Side-chain swaps in a nanobody against a Mucor Man1/Src1-like protein

The target was a Man1/Src1-like C-terminal domain-containing protein from Mucor.

Target sequence, possibly a single domain: MNYRYTLKINALMHDIIVELQTKRERHVKYPHVYPSAAVSATHIRSTIVNPTQLSTFEDWQCVLERLDAHPLLRKSMKEEKGDFIEYWEILI

Starting nanobody binder, numbered sequentially rather than by an antibody scheme: QVQLQESGGGLVQAGGSLRLSCAASGHTADIPVTGWFRQAPGKEREFVGAISLTGYVKSYADSVKDRFTISRDNAKNTVYLEMNNLKPEDTAVYYCAASNIFGRLPRRAEDYDYWGQGTQVTVSS

The two are predicted to dock like this:
Amino acid sequence: MNYRYTLKINALMHDIIVELQTKRERHVKYPHVYPSAAVSATHIRSTIVNPTQLSTFEDWQCVLERLDAHPLLRKSMKEEKGDFIEYWEILI
Amino acid sequence: QVQLQESGGGLVQAGGSLRLSCAASGHTADIPVTGWFRQAPGKEREFVGAISLTGYVKSYADSVKDRFTISRDNAKNTVYLEMNNLKPEDTAVYYCAASNIFGRLPRRAEDYDYWGQGTQVTVSS
């Protein structure tokens, strides 16, 4: 992975973490309005990683590897329409 | 090392608009956050807003929300502060700043690592 590609993935990861922290804060402050601190992998991919739907499979795989390696993130699974959808949340 | 230089300040009448620029140079490609602060005479520096490197996430102080917009042009390595409906209380020296903090848009001045020299904005009544 070259230096410029690493910078791209780092910038995406920054924004994902900001989003997860925002969700956590809203859930903690107003749990009746925001009952979950988790964000679906589908939402992360479509809105942050590839808002124009032009990302490569490799871009998404790199993000997933970084999410799995992050010590403060928790992955969970939810069944939707016969598929299991990954959800992510930040523990702090 | 990162250097920041603000420009675009000046004198403007209340209700007017002004756009500030923050030109960055040096090793800027991995700096995740750029922010704007302001300082009126006799006051401490006050957070105005911040933007991520991608430009996707932004944060604003309540006092400027809906009047100020932060944007960036990464081809020019420049962050902008567009100020609309200016009021005399917006009179201050405006500073751009950059932070190495990852995963949030910090609002405290001590969380920012690099600072410009500032540009004066004066809003007359």
């Amino acid at each position: 992975m070259n230096y410029r590609y690493t910078l791209k993935i780092n910038a995406l990861m920054h924004d994902i973490i900001v989003e997860l922290q925002t969700k956590r804060e809203r859930h903690v402050k107003y749990p009746h309005v925001y009952p979950s601190a988790a964000v679906s992998a589908t939402h992360i991919r479509s809105t942050i990683v590839n808002p124009t739907q032009l990302s490569t499979f490799e871009d998404w795989q790199c993000v997933l590897e970084r999410l799995d390696a992050h010590p403060l993130l928790r992955k969970s699974m939810k069944e939707e329409k016969g598929d299991f959808i990954e959800y992510w949340e930040i523990l702090i | 090392q990162v250097q920041l230089q603000e420009s675009g300040g000046g004198l403007v009448q209340a209700g007017g608009s002004l756009r500030l620029s923050c030109a960055a140079s040096g090793h800027t490609a991995d700096i995740p956050v750029t922010g704007w602060f302001r300082q009126a005479p006799g006051k401490e520096r006050e957070f105005v807003g911040a933007i991520s490197l991608t430009g996707y996430v932004k944060s604003y102080a309540d006092s400027v929300k809906d009047r100020f917009t932060i944007s960036r042009d990464n081809a020019k390595n420049t962050v902008y502060l567009e100020m609309n409906n200016l009021k005399p209380e917006d009179t201050a020296v405006y500073y751009c700043a950059a932070s190495n903090i990852f995963g949030r848009l910090p609002r405290r001045a001590e969380d920012y690592d690099y600072w410009g020299q500032g540009t004066q904005v004066t809003v007359s009544s």

All structures and binding changes were predicted computationally, and none was confirmed by measurement.

In trial 1, the predicted effect of p.Phe102Leu/p.Arg104Ile on binding was strongly detrimental relative to the starting design, which remained the template (the best design so far). In the binder's CDR3, Phe102 had rested against target Met13 and His14, while Arg104 had grazed target His14, Val18 and Gln21. The variant could not be placed reliably on the target, and the loss of either the aromatic ring or the charge may have been responsible.

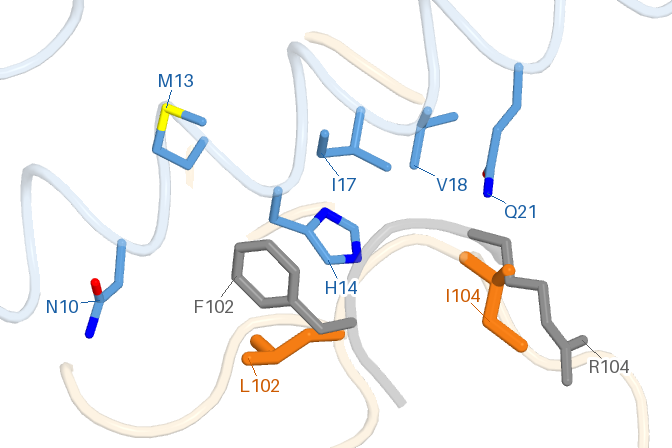
The p.Phe102Leu/p.Arg104Ile swaps near target Met13, His14, Val18 and Gln21, with old side chains gray, new ones orange and target residues blue. These views use one predicted model apiece and draw its polar contacts as dashes; only those that persist from model to model count as bonds in the text.

In trial 2, p.Val57Tyr/p.Arg104Leu was set against the template, and its predicted binding was far inferior. Val57 in the binder's CDR2 had fitted against target Asp15 and Val18, whereas binder Arg104 was peripheral. No dependable complex emerged. Tyrosine may have been too large for the valine's space, although Arg104 had also been made hydrophobic again.

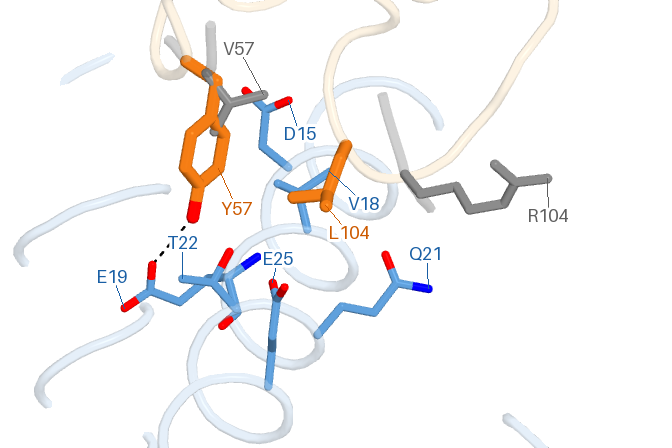
The p.Val57Tyr/p.Arg104Leu swaps beside target Asp15, Val18 and Gln21.

Trial 3 placed p.Ala29Ser/p.Val57Leu on the binder; computed affinity decreased relative to the template. Ser29 in CDR1 brushed target Leu7 as alanine had, and binder Leu57 still met target Asp15 and Val18. These unchanged contacts did not explain the decline, though the compact valine may have fitted the helix surface better.

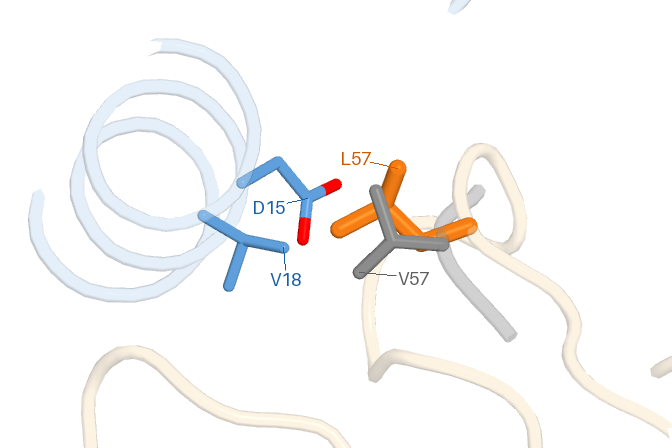
The p.Val57Leu swap with target Asp15 and Val18.

Under p.Tyr56His/p.Gly103Lys, in trial 4, the interface was predicted to become much weaker. Binder Tyr56 had lain against target Asp15, Thr47 and Ile48, and the backbone of binder Gly103 had hydrogen-bonded to target His14. The variant's position was uncertain. Glycine permits close approach and unusual backbone angles, which lysine might have prevented, but the swaps were not separated.

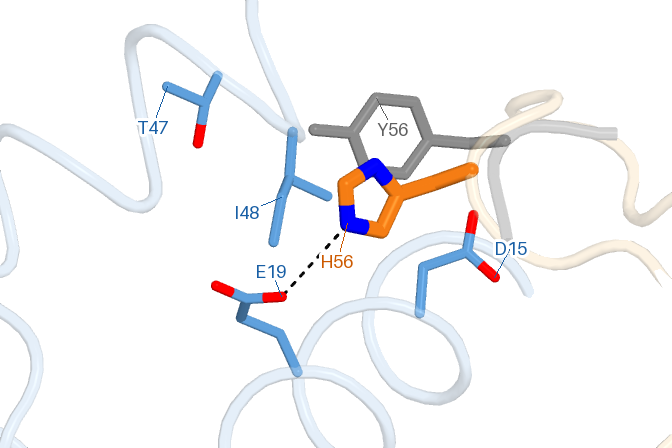
The p.Tyr56His swap among target Asp15, Glu19, Thr47 and Ile48.

For the binder carrying p.Gly103Gln/p.Arg104Gln, in trial 5, modelled association was heavily disfavored relative to the template. With no trustworthy arrangement, neither the backbone bond from binder position 103 to target His14 nor the light contacts of position 104 could be traced. A side chain at 103 may have distorted CDR3, although losing the arginine was also a plausible cause.

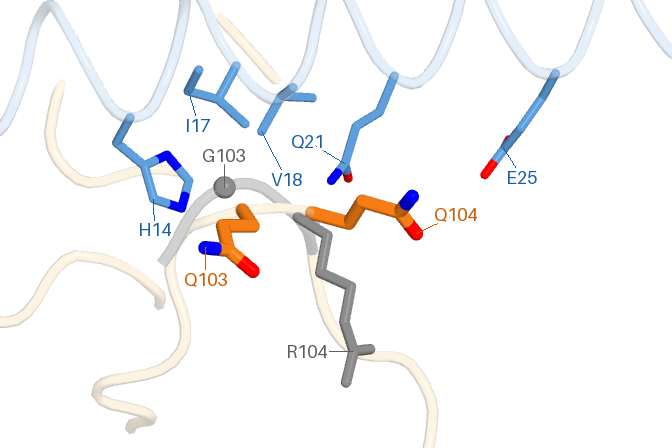
The p.Gly103Gln/p.Arg104Gln variant overlaid on the template's pose, near target His14, Ile17, Val18 and Gln21.

In trial 6, p.Tyr56His/p.Leu105Ile appeared inconsequential for predicted binding, and the template was kept. Binder His56 gave up tyrosine's contact with target Asp15, but stayed against Ile48 and hydrogen-bonded to the Thr47 backbone. Binder Ile105 skimmed target Val18 as well as His14, which leucine had also reached. The new bond may have offset the smaller ring, and this tolerance pointed toward Lys103 as the difficulty in trial 4.

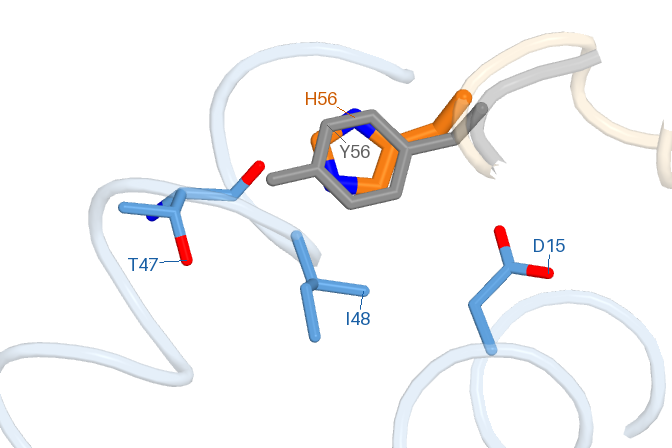
The p.Tyr56His swap with target Asp15, Thr47 and Ile48.

In trial 7, the computed effect of p.Val57Ile/p.Leu105Tyr was severely detrimental. Binder Val57 had sat against target Asp15 and Val18, and binder Leu105 had only just reached target His14, but the variant found no settled orientation. Both swaps added bulk, so crowding at either site was possible.

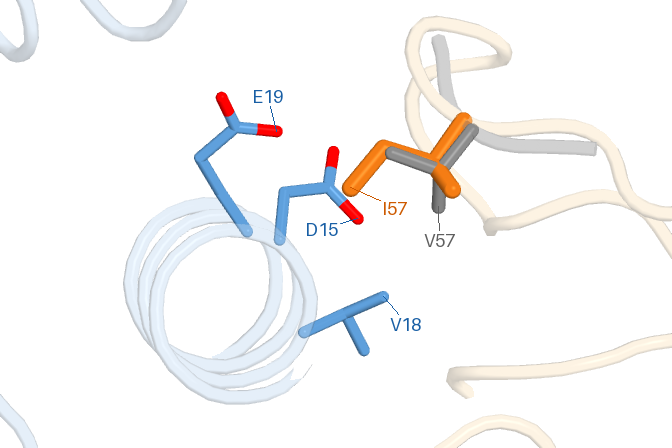
The p.Val57Ile swap near target Asp15, Val18 and Glu19.

Trial 8 compared p.Asp30Asn/p.Tyr56Arg with the template and found its predicted binding inferior. Binder Asn30 kept only a trace of aspartate's contact with target Leu7. Binder Arg56 lay against target Pro51 instead of Asp15, Thr47 and Ile48. A flexible cation apparently substituted poorly for the ring despite the nearby acid, though the looser CDR1 contact may have contributed.

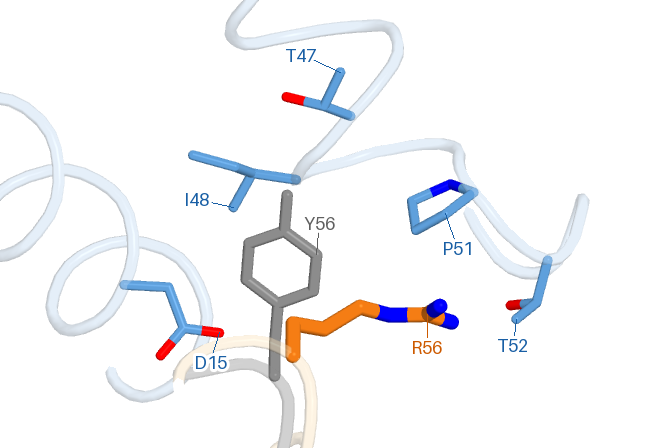
The p.Tyr56Arg swap with target Asp15, Thr47, Ile48 and Pro51.

Trial 9 introduced p.Tyr56His/p.Leu105Phe; expected affinity fell sharply relative to the template. The complex was too uncertain to show what replaced the contacts of binder Tyr56 and Leu105. This variant differed from that of trial 6 only in having phenylalanine rather than isoleucine at 105, which implicated the aromatic ring. Although Leu105 scarcely met target His14, its position seemed to have little spare room.

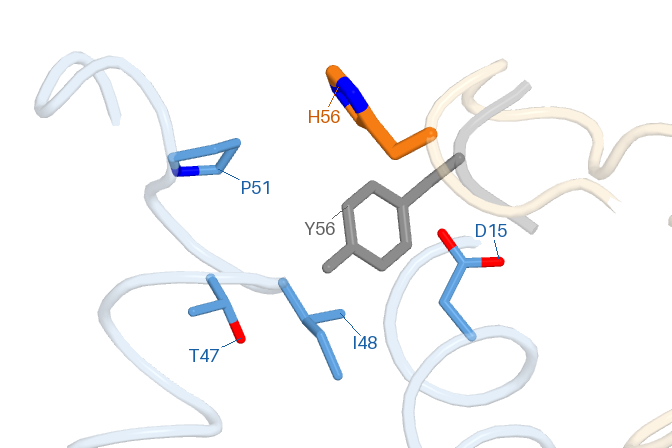
The p.Tyr56His swap beside target Asp15, Thr47, Ile48 and Pro51.

Under p.Asp30Met/p.Ile101His, in trial 10, the modelled interface became far weaker. Binder Asp30 had leaned on target Leu7, and binder Ile101 had made glancing contact with target His14. No credible placement remained. Methionine might have been expected to suit a leucine neighbor, but removing the charge or altering CDR3's shape through position 101 could have outweighed that.

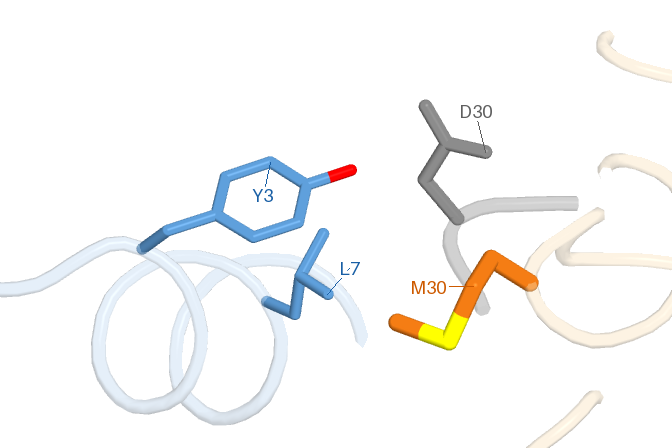
The p.Asp30Met swap overlaid on the template's pose, with target Tyr3 and Leu7.

For the binder carrying p.Thr54Asn/p.Leu105Ile, in trial 11, predicted association was favored over the template, and this variant became the new template. Binder Thr54 had contacted target Ala11 and hydrogen-bonded to Asp15; Asn54 instead lay against target Thr52. Binder Ile105 still only grazed target His14. Elsewhere, binder Tyr56 gained a hydrogen bond to target Glu19, suggesting that a small resettling of CDR2 repaid the lost bond. Neither swap was tested alone.

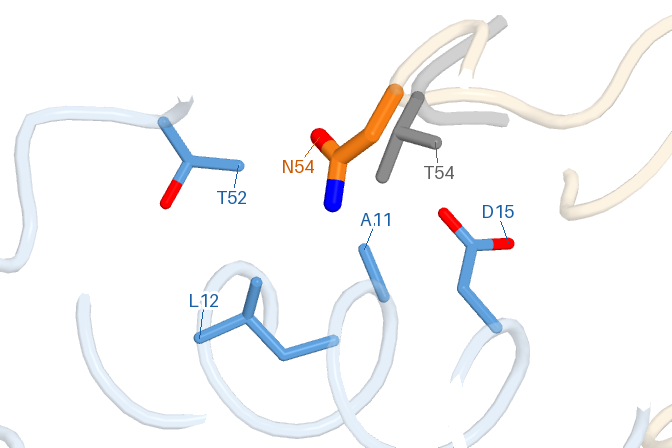
The p.Thr54Asn swap among target Ala11, Leu12, Asp15 and Thr52.

In trial 12, p.Ala29Leu/p.Asn54Trp appeared detrimental to predicted binding relative to the new template. Binder Leu29 lost alanine's faint contact with target Leu7. Binder Trp54 kept target Thr52, spread across Lys8, Ala11, Leu12, Gln53 and Leu54, and hydrogen-bonded to the Lys8 backbone. Binder Leu53 also met target Ala11, and the binder's Arg104 backbone bonded to target His14. The broader interface did not explain the decline, illustrating that more contact need not mean a better fit.

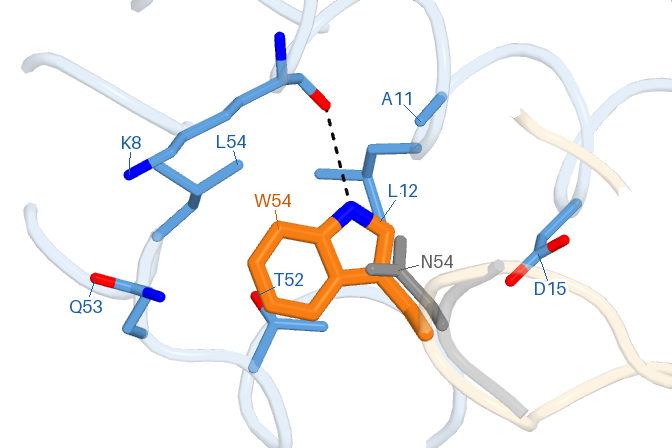
The p.Asn54Trp swap with target Lys8, Ala11, Leu12, Thr52, Gln53 and Leu54.

In trial 13, the effect of p.Asp30Ser/p.Phe102Gly on computed binding was highly detrimental. The swaps shortened the binder side chain adjoining target Leu7 and removed the ring covering target Met13 and His14, leaving no well-defined complex. Lost hydrophobic contact and a more flexible CDR3 were plausible causes, although Ser30 could not be excluded.

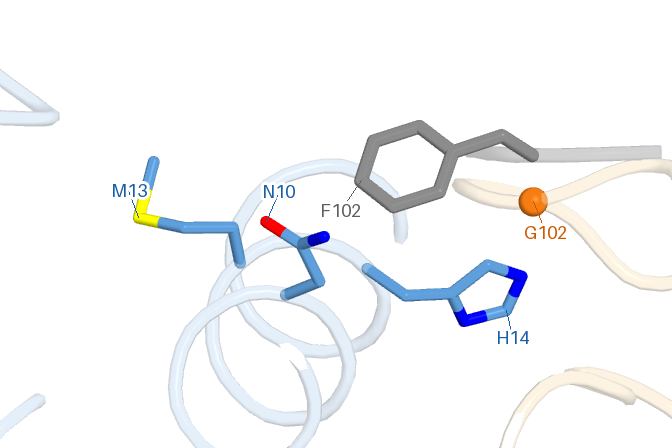
The p.Phe102Gly swap overlaid on the template's pose, near target Asn10, Met13 and His14.

In trial 14, p.Ser52Tyr/p.Gly103Lys was set against the template, and its modelled binding was markedly inferior. Binder Ser52 and Gly103 had hydrogen-bonded to the adjacent target residues Asp15 and His14, respectively. The variant could not be positioned with any certainty. Large side chains at either site may have held the loops away from this helix.

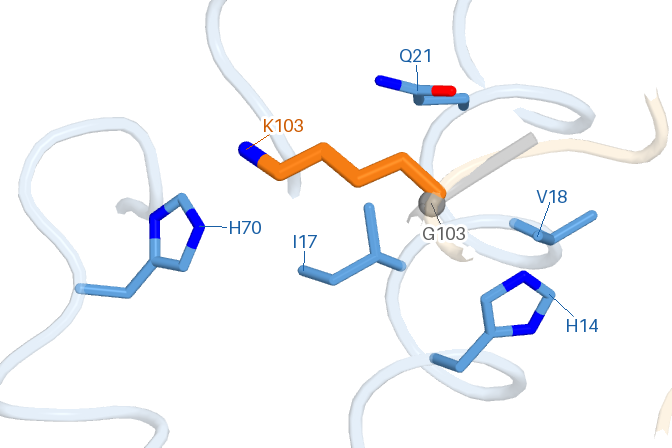
The p.Gly103Lys swap superposed on the template's pose, with target His14, Ile17, Val18 and Gln21.

Trial 15 placed p.Tyr56Trp/p.Phe102Trp on the binder; predicted affinity dropped far below the template's. Binder Tyr56 had nestled among target Asp15, Glu19, Thr47 and Ile48, and binder Phe102 against target Met13 and His14. No reliable binding mode remained. Aromatic character alone seemed insufficient: tryptophan enlarged both side chains and lacked the tyrosine hydroxyl suited to bonding with target Glu19.

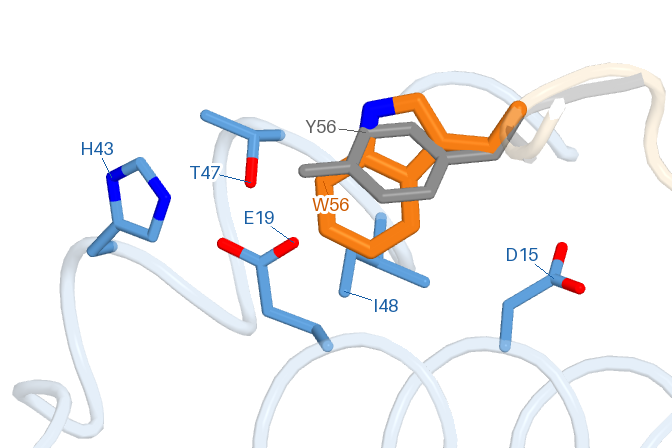
The p.Tyr56Trp swap overlaid on the template's pose, among target Asp15, Glu19, Thr47 and Ile48.

Under p.Phe102Tyr/p.Gly103Phe, in trial 16, the interface was expected to become much weaker. The template's CDR3 had covered target Met13 and His14 and bonded to the latter, but the variant's geometry was unresolved. The result matched every earlier replacement of binder Gly103, consistent with a need for glycine, although a hydroxyl near target Met13 may also have been unfavorable.

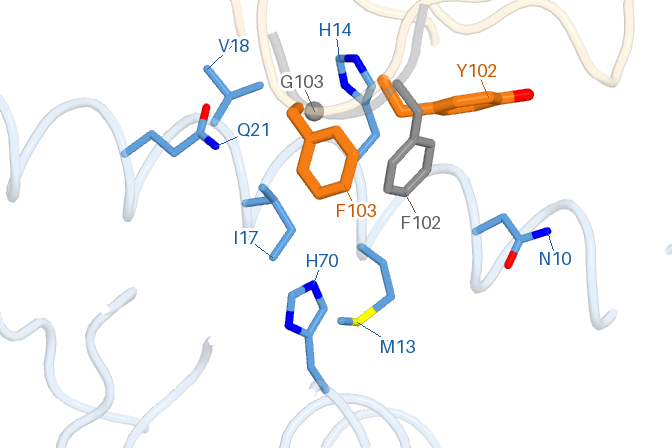
The p.Phe102Tyr/p.Gly103Phe variant superposed on the template's pose, near target Met13, His14, Ile17 and Val18.

For the binder carrying p.Ala29Gly/p.Asp30Glu, in trial 17, computed association was favored over the template, and both swaps were carried forward. Binder Gly29 brushed target Leu7 as alanine had. Binder Glu30 kept the Leu7 contact and also reached target Tyr3, resting against it and forming a hydrogen bond, while binder Leu53 gained contact with target Ala11. Glutamate's extra methylene probably supplied the reach, though glycine may have helped the loop adjust.

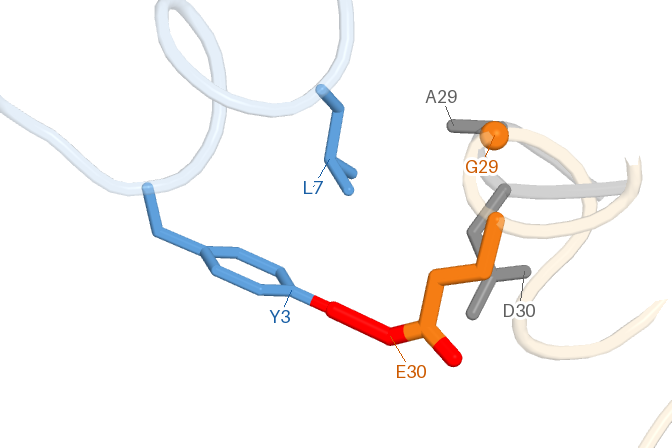
The p.Ala29Gly/p.Asp30Glu swaps with target Tyr3 and Leu7.

In trial 18, p.Pro32Leu/p.Val57Leu appeared detrimental to modelled binding and was not retained. Binder Leu32 added target Ala11 to proline's His14 contact, and binder Leu57 remained against target Asp15 and Val18. Binder Phe102 gained target Asn10 and Ile17, but binder Glu30 no longer rested against target Tyr3, and binder Asn54 exchanged target Thr52 for a hydrogen bond to the Ala11 backbone. Losing proline's rigidity or enlarging position 57, as in trial 3, may have shifted the loops unfavorably.

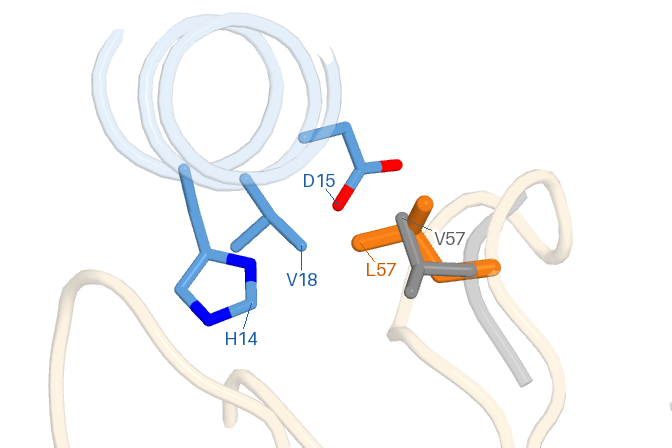
The p.Val57Leu swap beside target His14, Asp15 and Val18.

The best design overall came from trial 17. It carried p.Ala29Gly/p.Asp30Glu/p.Thr54Asn/p.Leu105Ile and was predicted to bind far better than the starting nanobody, with a confidently modelled interface.

Final sequence: QVQLQESGGGLVQAGGSLRLSCAASGHTGEIPVTGWFRQAPGKEREFVGAISLNGYVKSYADSVKDRFTISRDNAKNTVYLEMNNLKPEDTAVYYCAASNIFGRIPRRAEDYDYWGQGTQVTVSS

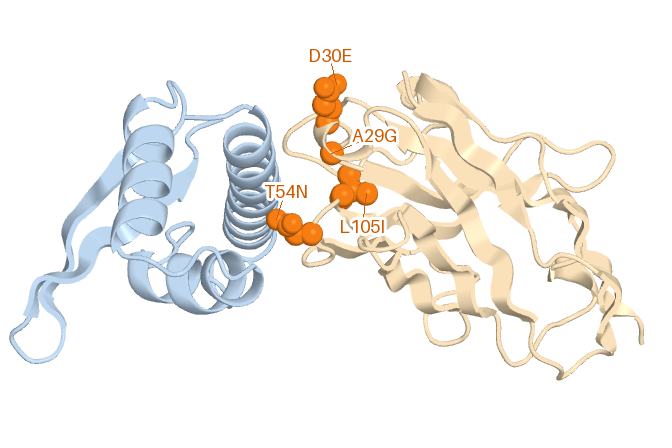
The whole final complex, with the target pale blue, the binder pale orange and side chains differing from the start as orange spheres.

Overall, the predictions favored a binder fitted closely to the target helix around His14, Asp15 and Val18. Small or compact binder residues served this center: Pro32 and the Gly103 backbone at His14, Ser52 hydrogen-bonding to Asp15, and Val57 against Asp15 and Val18. Two single aromatic rings flanked them, with binder Phe102 over target Met13 and His14, and binder Tyr56 against target Thr47 and Ile48 while bonding to Glu19. Histidine at 56 was tolerated alongside Ile105. At the edges, the favored binder had Gly29 beside a glutamate at 30 long enough to reach target Tyr3, hydrophobic Leu53 at target Ala11, modestly sized polar Asn54 at target Thr52, and an aliphatic residue at 105.

The predictions disfavored variants that replaced binder Pro32, Phe102, Gly103 or Arg104, enlarged positions 52 or 57, put tryptophan at 54, put arginine or tryptophan at 56, or placed an aromatic ring at 105. Because the swaps came in pairs, most of these cautions were inferences about combinations, and only phenylalanine at 105 was singled out by direct comparison with isoleucine.